The target was the bacterial pyrroloquinoline quinone biosynthesis protein PqqD.

Target sequence: MLKSGQAFLQQRFRKDPDFVYRRIAQECLVVPIRHQVGDLNYIYVLNPVADRIWELLDGQNTVQEIRDRLLAEFKATAQEVEQDLREFLEQLVEIGGIKEA

Starting nanobody, numbered sequentially along the chain: QVQLVESGGGLVQAGGSLRLSCAASGNLRNLLAAGWYRQTPGSQRELVATIEAVNNLFAGNTNYVDSVKGRFTISGDNAKNTVYLQMSSLKPEDTAVYYCNLSLRLSKIGWSVVYWGQGTQVTVSS

Structure prediction before any mutation:
């Protein structure tokens, strides 16, 4: 569950082990592995920013630390990065790709 | 969630034609592209054709693997949420299970999801 304001910036998340990362032909892919009937036939494709966020979701970095690294590495405002990071993390939590650490 | 169902496969004589359909259901927002792939047992899935989306319509650039250029045409019907592969001058080498996929952009950060169908068999007899 994502908190708001400063509490959000202090949250930490780790990757769910049922999501496998692969780099194939300059594409970064995250593939869910489910225990259920195996009816899921989809993969996630990460661009460079999303790939970097996925890498930094290691259970150790706070959201604030991830934001600060993105600001140092990409051309964006703090507001843009925080908004996009929140949206991405919400989607990852919804699909079960990450859990709060 | 998006579901894709391929249809239109079957047995056809060499030189014949088939049209494959890929019907998409679910929330189709932020379309990036659709494609057709094929696979024979023991081989990796091979790209056949792609069509890029422009303004949520299948109207952008198309690309084909060399072995099907001039014989296969990818197209889409956005009113029906369906992508087609028109195959003509079919050869026994085109025998495979054909899969469609669909790519959607999830966020401005630029990650996307690719959905796959379960496939439809095409068998071309000599």

No binding measurements entered this account, and every structure and outcome was predicted.

For the binder mutation Y115N, the predicted outcome was a loss against the starting design, which served as the running best. Y115, in the CDR3 loop, had rested against target Y42. The variant could not be placed reliably on the target, but in this background the small amide presumably failed to make up for the aromatic contact.

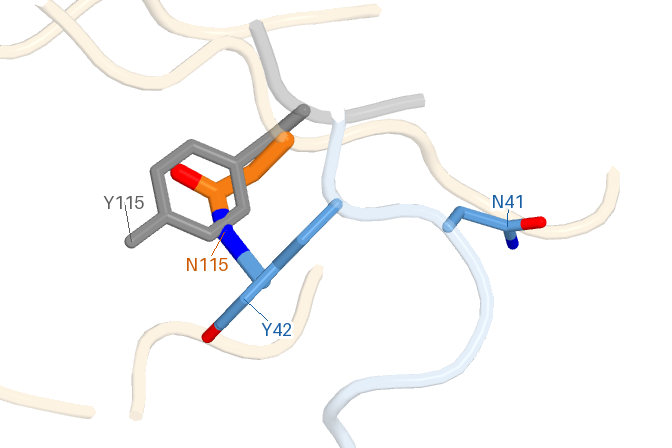
Y115N is shown with the old side chain in gray, the new one in orange, and target N41 and Y42 in blue. Dashes in these pictures mark polar contacts in a single prediction; the text counts only contacts that most of the models share.

S112G, also in CDR3, appeared to compromise modelled binding. Binder S112 had paired with target V45 through backbone hydrogen bonding. Glycine can do the same, so the old contact did not explain the loss, and no dependable new structure emerged. Added flexibility may have made the pairing more costly.

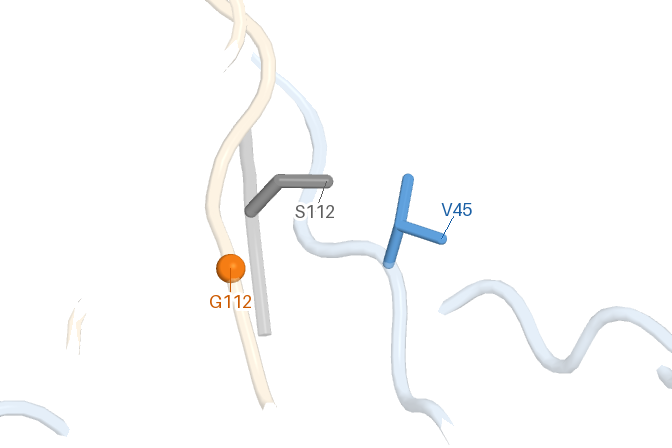
S112G is shown beside target V45.

The prediction for L106W was impaired binding. In CDR3, L106 had packed against target Y44 while its backbone hydrogen-bonded to target Q91. The variant's position was uncertain, but the indole was possibly too bulky to preserve that arrangement.

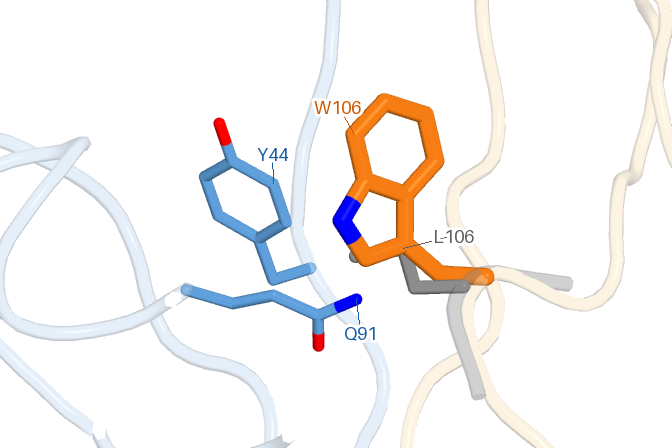
L106W is shown with target Y44 and Q91.

The S107N variant showed reduced computed binding. This CDR3 serine had only grazed E87 and Q91 on a target helix. Such faint contacts, with no trustworthy structure for the asparagine, left the loss unexplained.

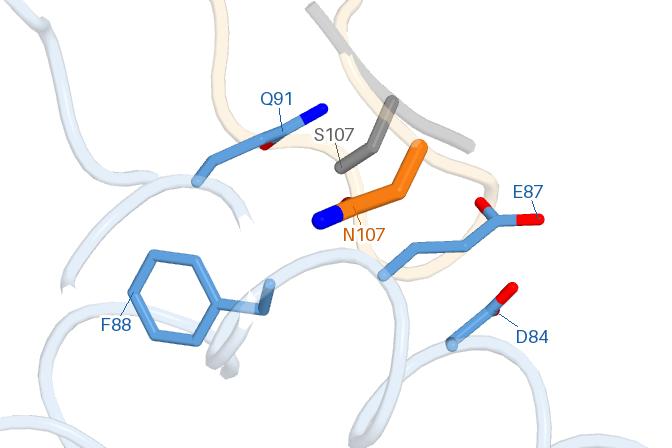
S107N is shown with target D84, E87, F88 and Q91.

Set against the running best, I109T/G110S/V114T was predicted to be worse. In CDR3, I109 had packed against target V49 and D84 and hydrogen-bonded through its backbone to target N47, which binder G110 merely brushed. Binder V114 had both packed and paired backbones with target I43. Making these positions more polar may have weakened the packing, but the variant had no clear binding mode, and no single mutation could be blamed.

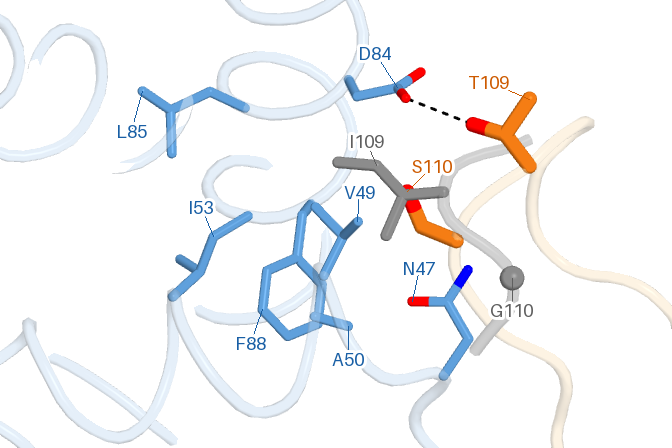
I109T/G110S is shown with target residues including N47, V49 and D84.

The L106F variant was expected to bind more weakly than the running best. Phenylalanine kept the hydrophobic character of the leucine beside target Y44, yet gave no convincing complex. Together with L106W, this suggested that the site suited a branched aliphatic side chain better than a rigid ring.

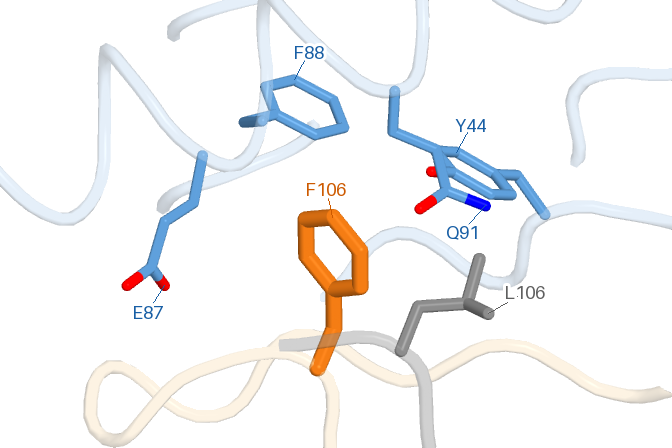
L106F is shown with target Y44, E87, F88 and Q91.

For W111S, the predicted outcome was a loss relative to the running best. This CDR3 tryptophan had nestled among target Y44, L46, F88, Q91 and L92, between a strand and a helix, and had hydrogen-bonded to Q91. No reliable placement was found with serine, which would probably leave this largely hydrophobic pocket empty.

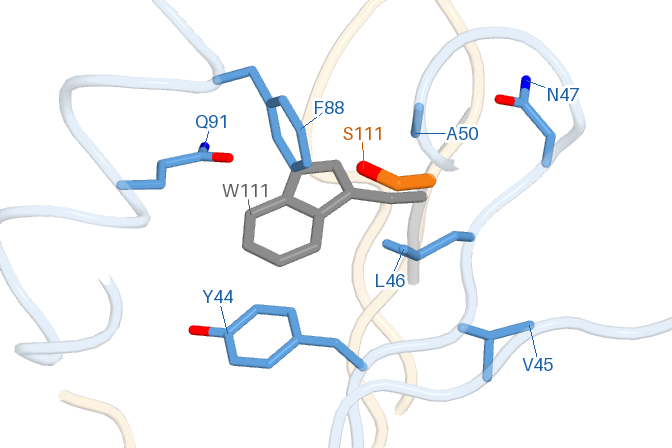
W111S is shown with target residues including Y44, L46, F88 and Q91.

N55D/K108R/G110W appeared to boost modelled binding. In CDR3, K108 had scarcely reached target D84, whereas R108 formed a salt bridge with it. Where G110 had only brushed target N47, W110 paired with its backbone and packed against target N47, V49, I53, D84, L85 and F88. Binder W111 gained contact with target I95, while binder I109 gave up its packing against target V49 and D84.

Position 55, in CDR2, made no consistent target contact before or after. The charge pair and the indole's coverage of a mostly nonpolar surface were thus the likelier causes, although no mutation was tested alone. All three were carried forward in the new running best.

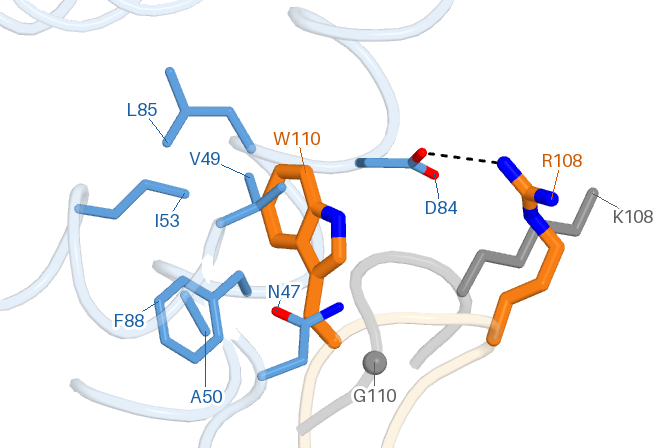
K108R/G110W is shown with target residues including N47, V49, I53, D84 and F88.

The prediction for Y115T was impaired binding. Binder Y115 had still leaned on target Y42, and the variant had no well-defined position. The short, branched threonine apparently offered nothing in exchange for the ring.

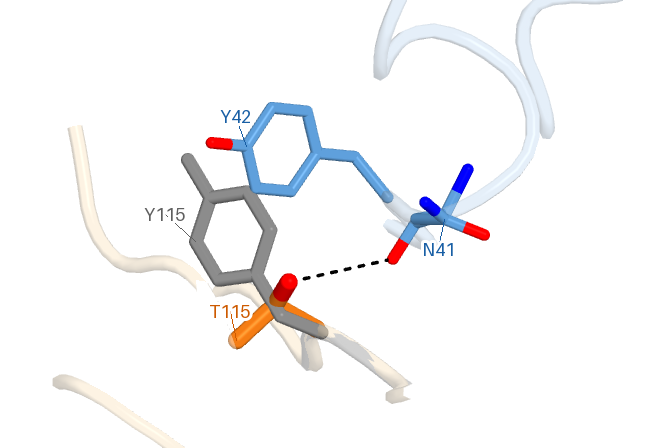
Y115T is shown beside target N41 and Y42.

The W111H variant showed greatly reduced computed binding. W111 had filled the target pocket lined by Y44, L46, F88, Q91, L92 and I95. Histidine is also aromatic and can hydrogen-bond, but it yielded no credible complex. As with serine, the likely problem was too little hydrophobic bulk.

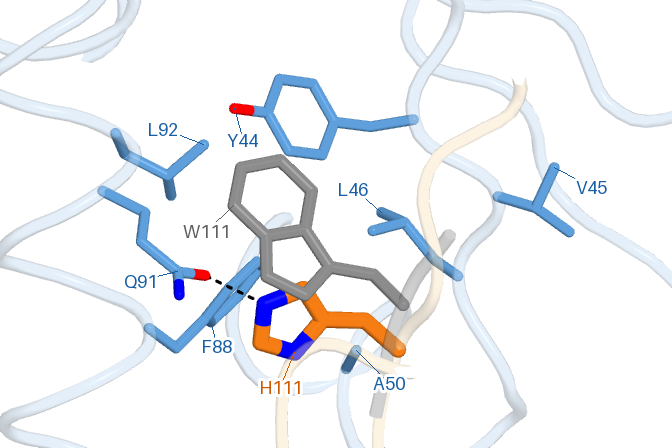
W111H is shown with target residues including Y44, L46, F88, Q91 and L92.

Compared with the running best, R108F was predicted to be far worse. Phenylalanine could not maintain the arginine's salt bridge to target D84, and the variant's placement was uncertain. The result suggested that positive charge mattered here, although a poorly accommodated ring could also have contributed.

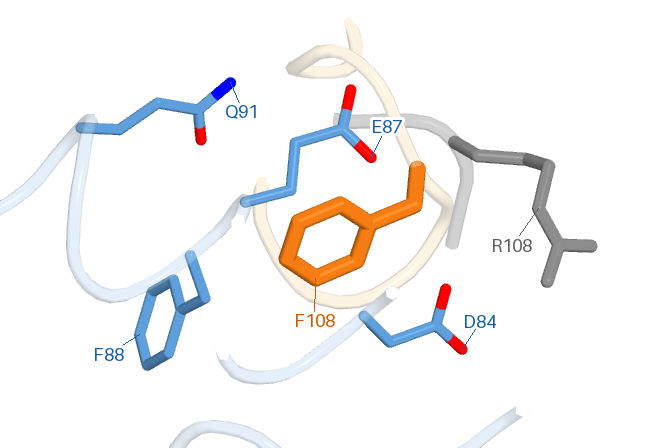
R108F is shown with target D84, E87, F88 and Q91.

The V113I variant was expected to bind more strongly than the running best. At this CDR3 position, valine and isoleucine both packed against target Y42 and Y44, so the contacts alone did not explain the gain. The extra carbon may have fitted more snugly against the rings while keeping the beta-branching that favors a strand. I113 was carried forward.

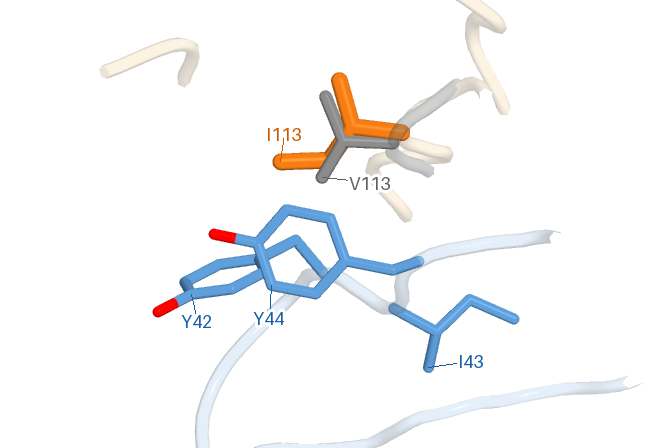
V113I is shown with target Y42, I43 and Y44.

For Y115N, made on this updated running best, the predicted outcome was a large gain. Y115 had packed against target Y42. N115 instead packed against target N41, paired with its backbone, and hydrogen-bonded to the backbone of target L40, a role well suited to an amide. The binder also shifted, so that its framework V2 hydrogen-bonded through the backbone to target Y42 and its S107 packed against target E87.

In effect, part of CDR3 slid along the target by one residue. Binder I109 took over the backbone pairing with target N47 from W110, which left target V49 and entered the pocket formerly held by W111. Binder W111 and I113 now paired with target V45 and I43, the former partners of binder S112 and V114.

The same mutation had been unfavorable in the starting design. Plausibly, such a slide would then have put a glycine in the pocket, whereas now one tryptophan could replace another, although the other intervening mutations may also have mattered. This variant became the running best.

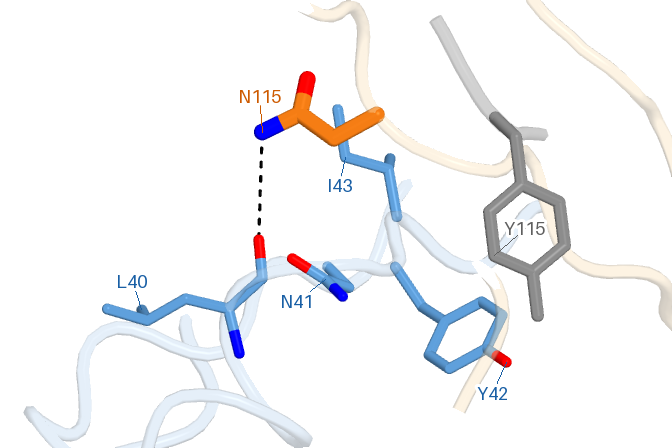
Y115N is shown with target L40, N41, Y42 and I43.

L104I/L106F/R108G appeared to compromise modelled binding severely. In CDR3, L104 had only skimmed target Y42, L106 had contacted target Y44 and Q91, and R108 had formed the salt bridge to target D84. No dependable structure emerged. The loss agreed with earlier results at positions 106 and 108, but could not be divided among the mutations.

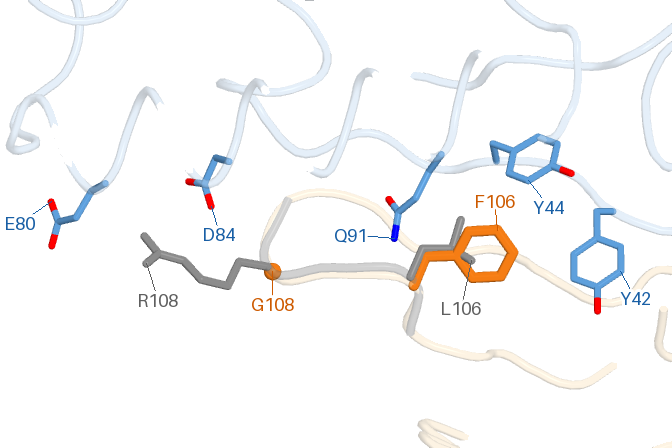
L106F/R108G is shown with target residues including Y44, D84 and Q91.

The prediction for L106Y/V114I/N115S was greatly impaired binding. A ring again replaced the leucine beside target Y44, and binder V114, now against target Y42, grew larger. Serine may also have been too short to reach the target L40 backbone as N115 had. With three simultaneous changes and no clear binding mode, each explanation remained tentative.

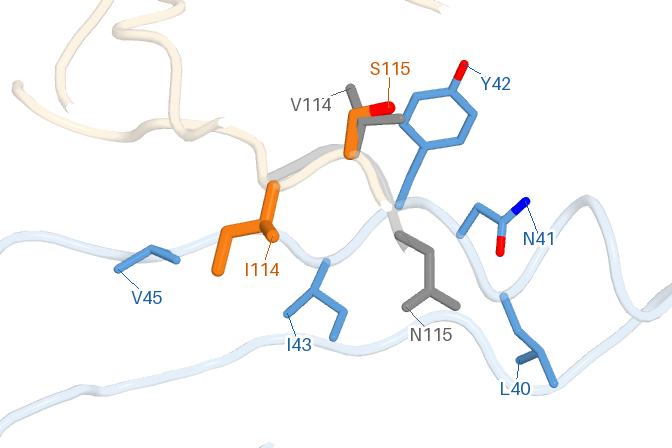
V114I/N115S is shown with target residues including L40, N41 and Y42.

The S107G/W110T/N115G variant showed sharply reduced computed binding. It removed the serine side chain against target E87, the indole in the hydrophobic pocket, and the amide bonded to target L40, and it could not be positioned with confidence. Emptying the pocket was a plausible cause, given the losses when W111 had occupied it, but that effect was not isolated.

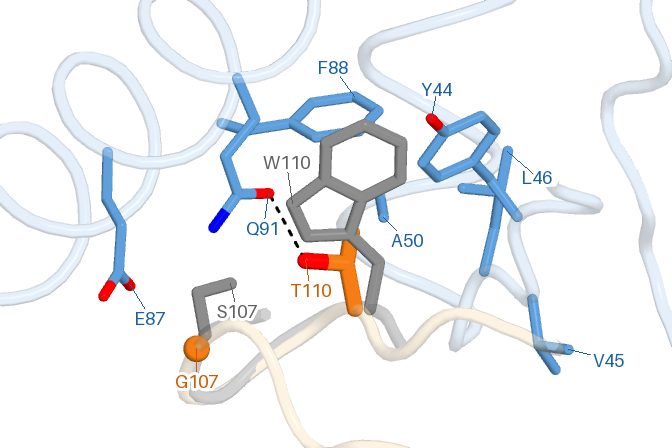
S107G/W110T is shown with target residues including Y44, L46, E87, F88 and Q91.

The best design overall carried N55D/K108R/G110W/V113I/Y115N. It had a confidently modelled interface and was predicted to bind far better than the starting nanobody.

Final sequence: QVQLVESGGGLVQAGGSLRLSCAASGNLRNLLAAGWYRQTPGSQRELVATIEAVDNLFAGNTNYVDSVKGRFTISGDNAKNTVYLQMSSLKPEDTAVYYCNLSLRLSRIWWSIVNWGQGTQVTVSS

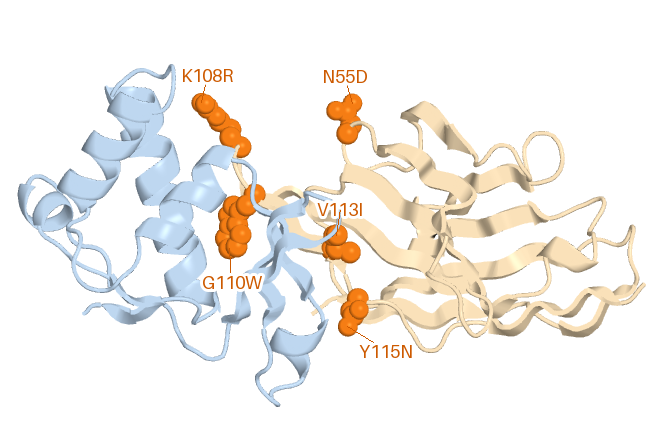
The final complex is shown with the target in pale blue, the binder in pale orange, and the side chains that differ from the start as orange spheres.

Overall, the predictions favored an extended CDR3 whose backbone at positions 109, 111, 113 and 115 paired with target N47, V45, I43 and N41. In that register, they favored tryptophan at binder position 110 to fill the pocket around target L46, F88 and L92, arginine at 108 to meet target D84, and asparagine at 115 to reach the target L40 backbone. Aliphatic binder side chains completed the fit, with L106 against target Y44, I109 against target V49 and F88, and I113 against target V45.

The predictions disfavored aromatic rings at binder position 106, loss of the positive charge at 108, and a small or polar residue in the pocket. In the starting design, they also disfavored asparagine at 107 and glycine at 112. Because position 115 changed its preference as its neighbors changed, these choices held for a particular sequence and register and would need rechecking in another.